# Refining an antibody against a pyridoxamine 5'-phosphate oxidase N-terminal domain-containing protein

Target sequence: MIPESHIDIFEKESFAHFATVMPDGTPQVTPVWVGHENGEYVLLNSAYGRRKVKNVQRDPKVGVSVVDPDDPYRYVSVRGEAELVDEGAREHIDELARRYLDVDEYPYHDEELGGRVIIRIPAENVVTSG

Starting antibody Fv: VH: QVQLQESGPGLVKPSETLSLTCTVSGFGLLLYANHWVRQAPGKGLEWLGVILLGAKTKYNTPFTSRLTISVDTSKNQFSLKLSSVTAADTAVYYCARRERGGLRHWGQGTLVTVSS VL: EIVLTQSPDFQSVTPKEKVTITCRASQSLSKYLHWYQQKPDQSPKLLIKHISESLSGIPSRFSGSGSGTDFTLTINSLEAEDAATYYCQQSKKIPLTFGQGTKLEIK

Modelled complex:
Amino acid sequence: MIPESHIDIFEKESFAHFATVMPDGTPQVTPVWVGHENGEYVLLNSAYGRRKVKNVQRDPKVGVSVVDPDDPYRYVSVRGEAELVDEGAREHIDELARRYLDVDEYPYHDEELGGRVIIRIPAENVVTSG
Amino acid sequence: QVQLQESGPGLVKPSETLSLTCTVSGFGLLLYANHWVRQAPGKGLEWLGVILLGAKTKYNTPFTSRLTISVDTSKNQFSLKLSSVTAADTAVYYCARRERGGLRHWGQGTLVTVSS
Amino acid sequence: EIVLTQSPDFQSVTPKEKVTITCRASQSLSKYLHWYQQKPDQSPKLLIKHISESLSGIPSRFSGSGSGTDFTLTINSLEAEDAATYYCQQSKKIPLTFGQGTKLEIK
């Protein structure tokens, strides 16, 4: 579970650094938008065909680091095995767009080739600081 | 503290391409939505378009055939090109960045005059 | 496209008085309505975000209210430095749009 003391980091405009395993075993780390499900899961959103999704399809081992945008010494780190979830993925990226873009829905639905997908990570191995 | 600064020619001839660059100080150009807004003399604000994550763009409907917004991450810059300009494109052009609601950060603006 | 109509277009005002500026949207905006101040020869400055959320460094005499399609910017005790043009702006849908502006001048 993400502790109540740090859950707010997942409810504001934080940028998560998401780590996945490349075919050669090296990590790929990219910034992404982030949310949570009841503090029990870290939720990310991407699209099929992108490198981070291909990496998870092959090897579900992932890591996420999220620094509080208001306090650089306050952070949450989560590691685990990601699940790719199709159901609700369109609604989820709309929810993130409301937070990160101030728009009612994600503006690129009609322009993207790959289907949207939720990357769902159990919050079981959690480290907090600050 | 992030700062935005517009640069480019102040005078452009009709039918040519208006080209402006916004230089962003600080970190994280692609993490934020970056916008172009213009204001014709004595008129209101007109949103032109946005570029964000992965260089995705959206343009205001009247400009879709003439406007290109692009990014150069190595220079921490994003740019505007508006083709086939007329006197109606004379305006002060602003770059702006969204952060935590609204267009929080604005450049000082640069006047571009379209004249023979 | 969402059209924003401000009222009034222009108002001559006296210091210390309460001033209200309205913004009406052609469709419901939820919370996606923001207010900007622009003084002569300056860039716009964000005053209020998400209808009523204040920003650090903005005087407390500025407040926003409203819901649905009707929104108000209030200046509770006008100061001479508040002479400017005020814009509402919606972000609910692309394209982003601004109201036509309300110019305040001091009597």

The site lies mostly on loops. It offers acidic side chains (E13, D102, D104, E111, E112), basic ones (R50, K52) and nonpolar surfaces (F15, P31, V32, W33, L101, V103, P107, Y108).

Antibody residues carry H: or L: for the heavy or light chain, each numbered sequentially; target residues have no prefix. Every mutant is built from, and compared with, the best design so far, called the incumbent. All structures and outcomes here are computed rather than measured, so real binding may differ.

## H:R98K/H:R100Q

What happens when two CDR-H3 arginines become lysine and glutamine?

Prediction: The mutant is superior by the score and becomes the incumbent. H:K98 keeps the salt bridge to E13 but loses the one to D102. H:Q100 retains its backbone hydrogen bond to E13 while giving up the D70 bridge. CDR-H2 may compensate, as H:L52 reaches W33, H:L53 meets F15 and the H:T57 backbone bonds to Y108.

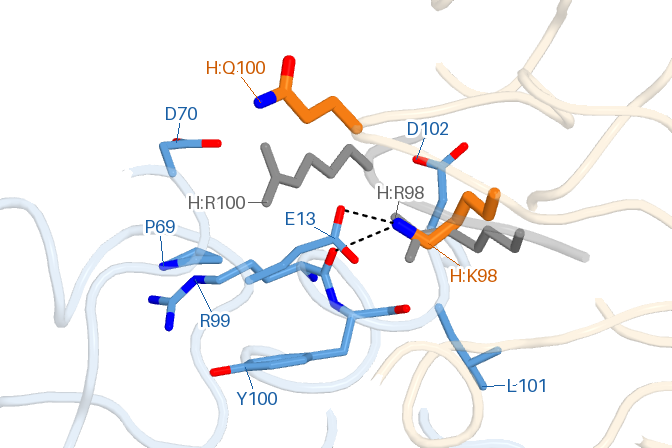
H:R98K/H:R100Q near E13, D70 and D102, with old side chains gray, new ones orange and target residues blue. Each close-up shows one of several predicted models, with close polar atoms joined by dashes; the text counts only contacts that most of the models share.

## H:Y32Q/L:I94L

How does glutamine in CDR-H1 fare alongside leucine in CDR-L3?

Prediction: The pair is predicted to be beneficial and is carried forward. H:Q32 rests against F15 as tyrosine did. L:L94 keeps P107 and adds V103, while H:L53 gains P31 and V32. Broader nonpolar contact may outweigh the hydrogen bonds lost from H:K58 to P107 and H:G102 to D102.

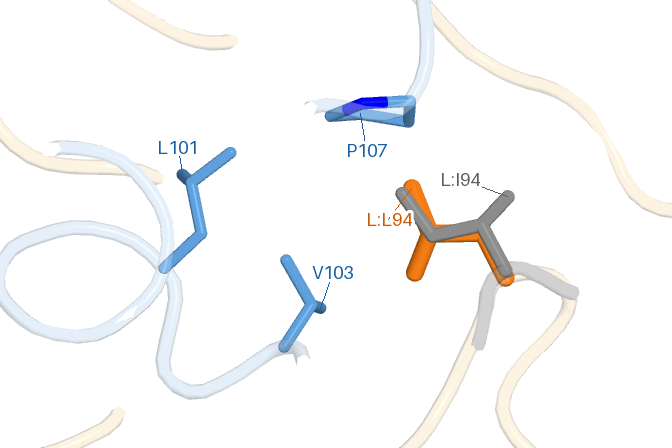
L:I94L beside V103 and P107.

## H:Q32Y/H:K98W

What if tyrosine returns to CDR-H1 and tryptophan enters CDR-H3?

Prediction: This mutant is far inferior by the score. Tryptophan touches L101 and D102 but cannot reproduce lysine's salt bridge to E13, and hydrogen bonds to the target backbone disappear. Both H:Y32 and H:L53 lose F15, suggesting that the added bulk disturbs the neighboring fit.

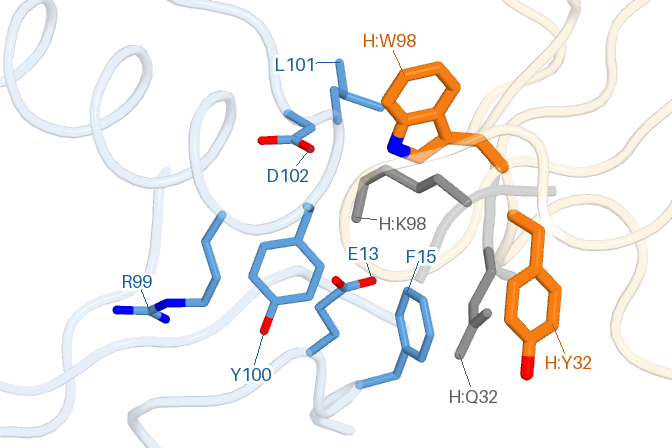
H:Q32Y/H:K98W with E13, F15, L101 and D102.

## H:G54E/H:K98V

What comes of glutamate in CDR-H2 and valine in CDR-H3?

Prediction: Superior by the score, this becomes the incumbent. Where glycine had no stable contact, H:E54 forms salt bridges with R50 and K52. H:V98 gives up the E13 bridge and only grazes the target, while H:G102 regains its backbone bond to D102. Matching the basic patch plausibly helps, although neither replacement is tested alone.

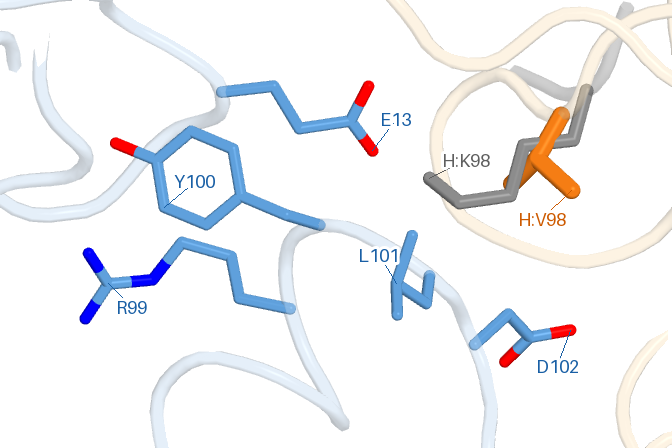
H:K98V near E13, L101 and D102.

## H:Q32P/H:G101K

How do proline in CDR-H1 and lysine in CDR-H3 compare?

Prediction: They are predicted to be deleterious. Proline keeps F15 and adds Y100, but neighboring H:L31 loses F15 and P31, perhaps because proline constrains the loop. H:K101, like the glycine before it, only brushes D102 and forms no salt bridge.

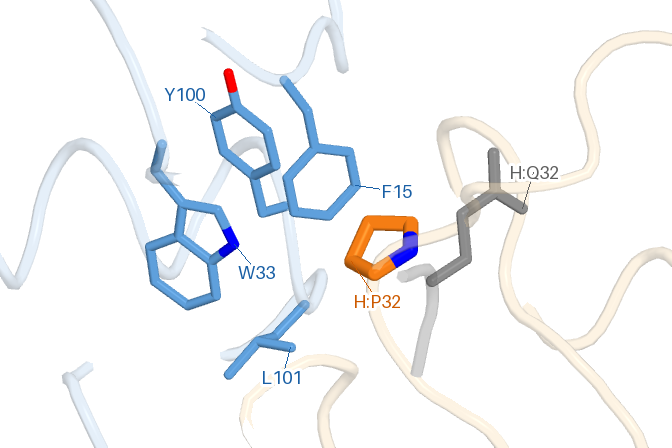
H:Q32P beside F15 and Y100.

## H:G101A/L:S91R

What follows from alanine in CDR-H3 and arginine in CDR-L3?

Prediction: The result is markedly inferior by the score. L:S91 hydrogen-bonds to the side chain and backbone of D102. Arginine adds a salt bridge there, yet L:H50 loses its packing against D102 and L:L94 loses V103, which suggests crowding. H:A101 remains peripheral, though it may restrict the backbone.

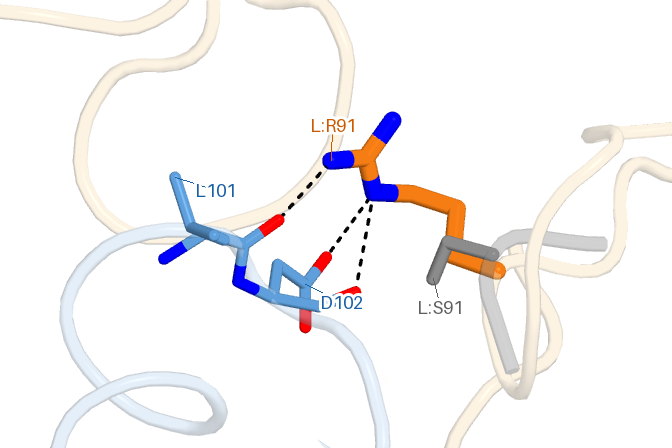
L:S91R with L101 and D102.

## H:K56L/L:S91N

Does leucine in CDR-H2, with asparagine in CDR-L3, help or hurt?

Prediction: The combination is predicted to be strongly deleterious. Leucine keeps Y108 and removes a positive charge near R50, but sacrifices the E112 salt bridge. Asparagine bonds to D102 without serine's hold on its backbone. H:L53 also loses P31 and V32.

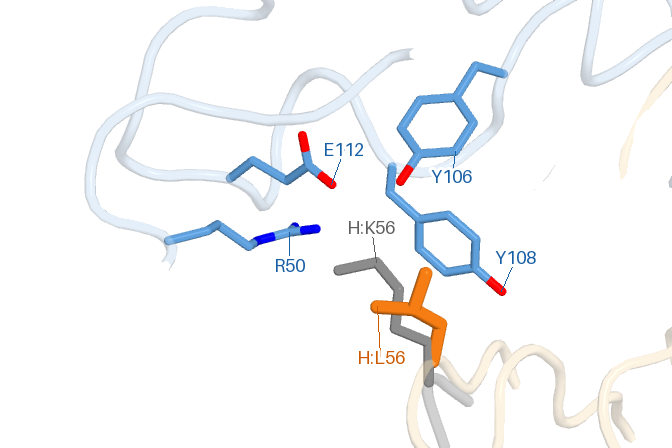
H:K56L among R50, Y108 and E112.

## H:G102S/L:S91N

What if the same asparagine accompanies serine in CDR-H3?

Prediction: By the score, the mutant is far inferior. In the incumbent, both positions hydrogen-bond to D102. The mutant cannot be placed reliably on the target, so its contacts offer no explanation.

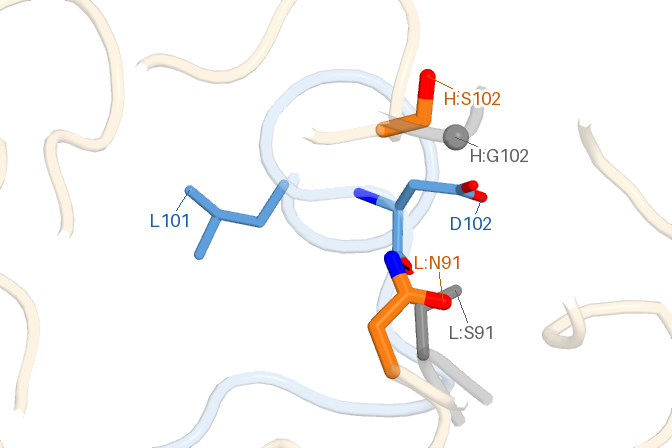
H:G102S/L:S91N with L101 and D102.

## H:K56L/H:G101H

How does the CDR-H2 leucine fare with histidine in CDR-H3?

Prediction: A strongly deleterious effect is expected. H:H101 makes fuller contact with D102 than glycine did, and H:L56 gains a backbone bond to Y108. However, the E112 bridge disappears, as does the bridge from H:E54 to R50, and H:L53 loses P31 and V32. These losses probably dominate.

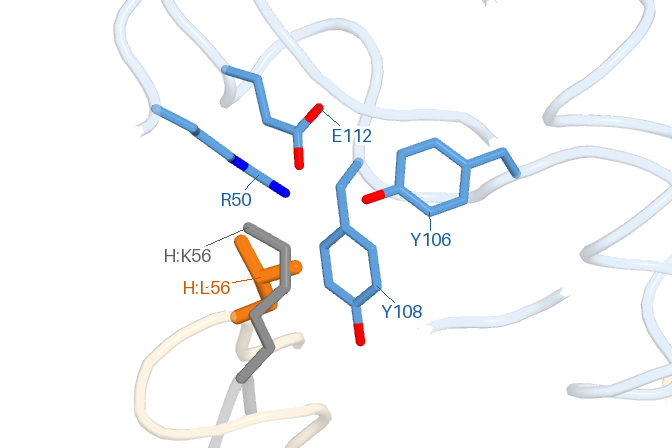
H:K56L near R50, Y106, Y108 and E112.

## H:V98R/L:L94Y

What happens when arginine returns to CDR-H3 and tyrosine enters CDR-L3?

Prediction: The pair is predicted to be neutral, and the incumbent stays. Arginine restores the E13 bridge and bonds to the backbone of Y100 and L101, but H:G102 loses its bond to D102. Tyrosine covers V103 and P107 as leucine did. Gains and losses may cancel.

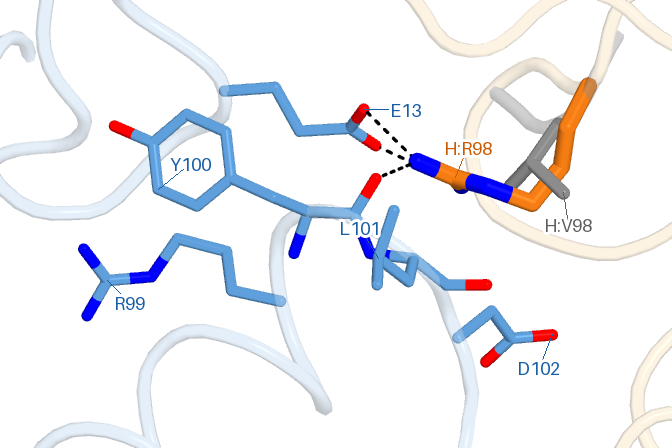
H:V98R with E13, Y100, L101 and D102.

## H:T57N/L:S91G

What is the effect of asparagine in CDR-H2 and glycine in CDR-L3?

Prediction: This mutant is much inferior by the score. H:N57 lacks threonine's backbone bond to Y108, and L:G91, having no hydroxyl, gives up the bonds to D102. Both now merely skim the target, so either could be responsible.

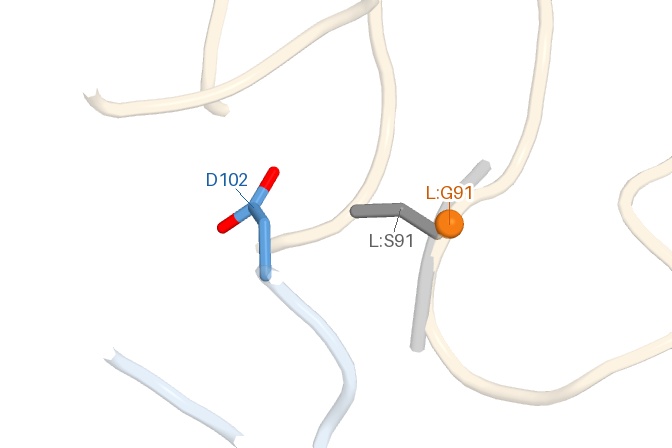
L:S91G beside D102.

## H:A33G/H:G102N

How do glycine in CDR-H1 and asparagine in CDR-H3 perform?

Prediction: Together they are predicted to be highly deleterious. H:G33, like alanine, hardly reaches L101. H:N102 bonds to D102 in place of glycine's backbone, and H:G101 gains a bond to E13. Meanwhile H:L53 loses F15 and V32, and H:T57 its bond to Y108, hinting at a wider shift.

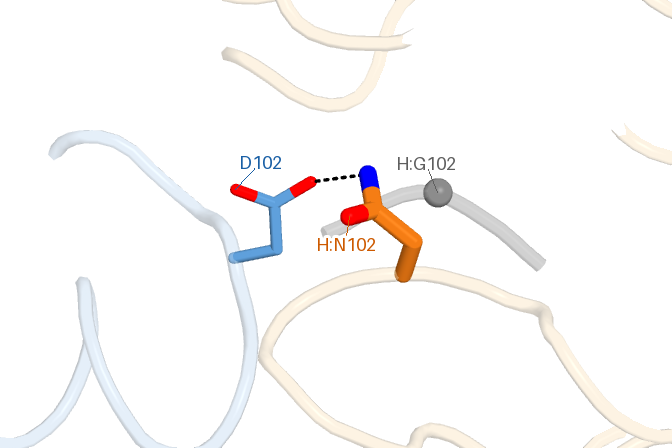
H:G102N beside D102.

## L:S91A/L:L94F

What if CDR-L3 takes both alanine and phenylalanine?

Prediction: The change is neutral by the score and is not kept. Alanine trades serine's hydrogen bonds for simple contact with D102, and L:H50 loses its packing there. Phenylalanine preserves contact with V103 and P107. The hydroxyl therefore seems dispensable, at least in this pairing.

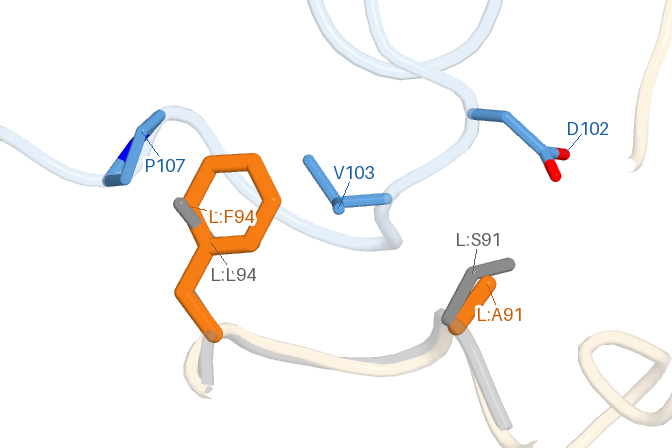
L:S91A/L:L94F with D102, V103 and P107.

## H:K56Y/L:S91I

Where do tyrosine in CDR-H2 and isoleucine in CDR-L3 lead?

Prediction: They are predicted to be strongly deleterious. No dependable arrangement of the complex emerges. Chemically, tyrosine lacks the charge that pairs with E112, and branched isoleucine may be too bulky for serine's place beside D102.

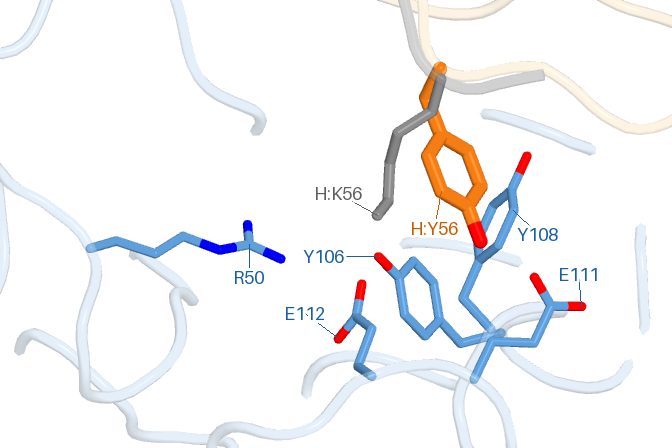
H:K56Y laid onto the incumbent's pose, near R50, Y108 and E112.

## H:G101F/H:G102N

What happens when adjacent CDR-H3 glycines become phenylalanine and asparagine?

Prediction: The mutant is far inferior by the score. In the incumbent, H:G101 lightly touches E13 and D102, and the H:G102 backbone bonds to D102. The mutant's placement is too uncertain to interpret, though the loop may need glycine's small size or flexibility.

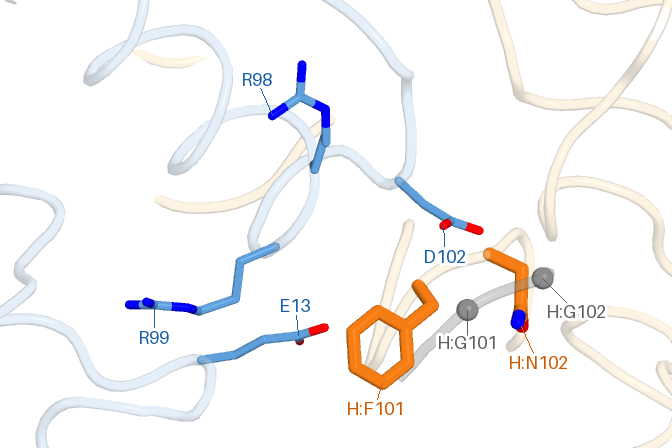
H:G101F/H:G102N with E13, R98, R99 and D102.

## The resulting design

The best design is the incumbent established by H:G54E/H:K98V. Relative to the start it carries H:Y32Q/H:G54E/H:R98V/H:R100Q/L:I94L, and it is far superior by the score, with a confidently predicted interface.

Final sequence: VH: QVQLQESGPGLVKPSETLSLTCTVSGFGLLLQANHWVRQAPGKGLEWLGVILLEAKTKYNTPFTSRLTISVDTSKNQFSLKLSSVTAADTAVYYCARVEQGGLRHWGQGTLVTVSS VL: EIVLTQSPDFQSVTPKEKVTITCRASQSLSKYLHWYQQKPDQSPKLLIKHISESLSGIPSRFSGSGSGTDFTLTINSLEAEDAATYYCQQSKKLPLTFGQGTKLEIK

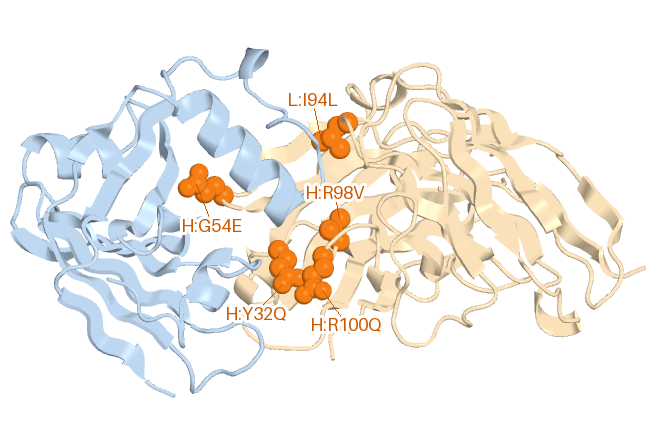
The final complex, with the target pale blue, the antibody pale orange and side chains that differ from the start as orange spheres.

## What this target wants

Because replacements come in pairs, preferences at single positions are inferences. In CDR-H2, the predictions favor complementary charges: H:E54 for R50 and K52, H:K56 for E112 and H:K58 for E111. They also favor nonpolar contact, with H:L31 and H:L53 around F15 and P31, and H:L52 against L101 and Y108. Over V103 and P107, L:L94 serves about as well as an aromatic residue.

Around D102, the favored arrangement is hydrogen bonding from L:H34, L:H50, L:S91 and the H:G102 backbone, with no salt bridge required. Uncharged H:V98 and H:Q100 suffice nearby. L:S91 appears to need a small side chain: alanine is tolerated, whereas glycine and larger residues occur only in far inferior mutants.

The predictions argue against replacing H:G101 or H:G102, removing the charge of H:K56, or putting proline in place of H:Q32 or tryptophan in place of H:V98. They generally disfavor a new local contact that comes at the expense of the nonpolar patch around F15.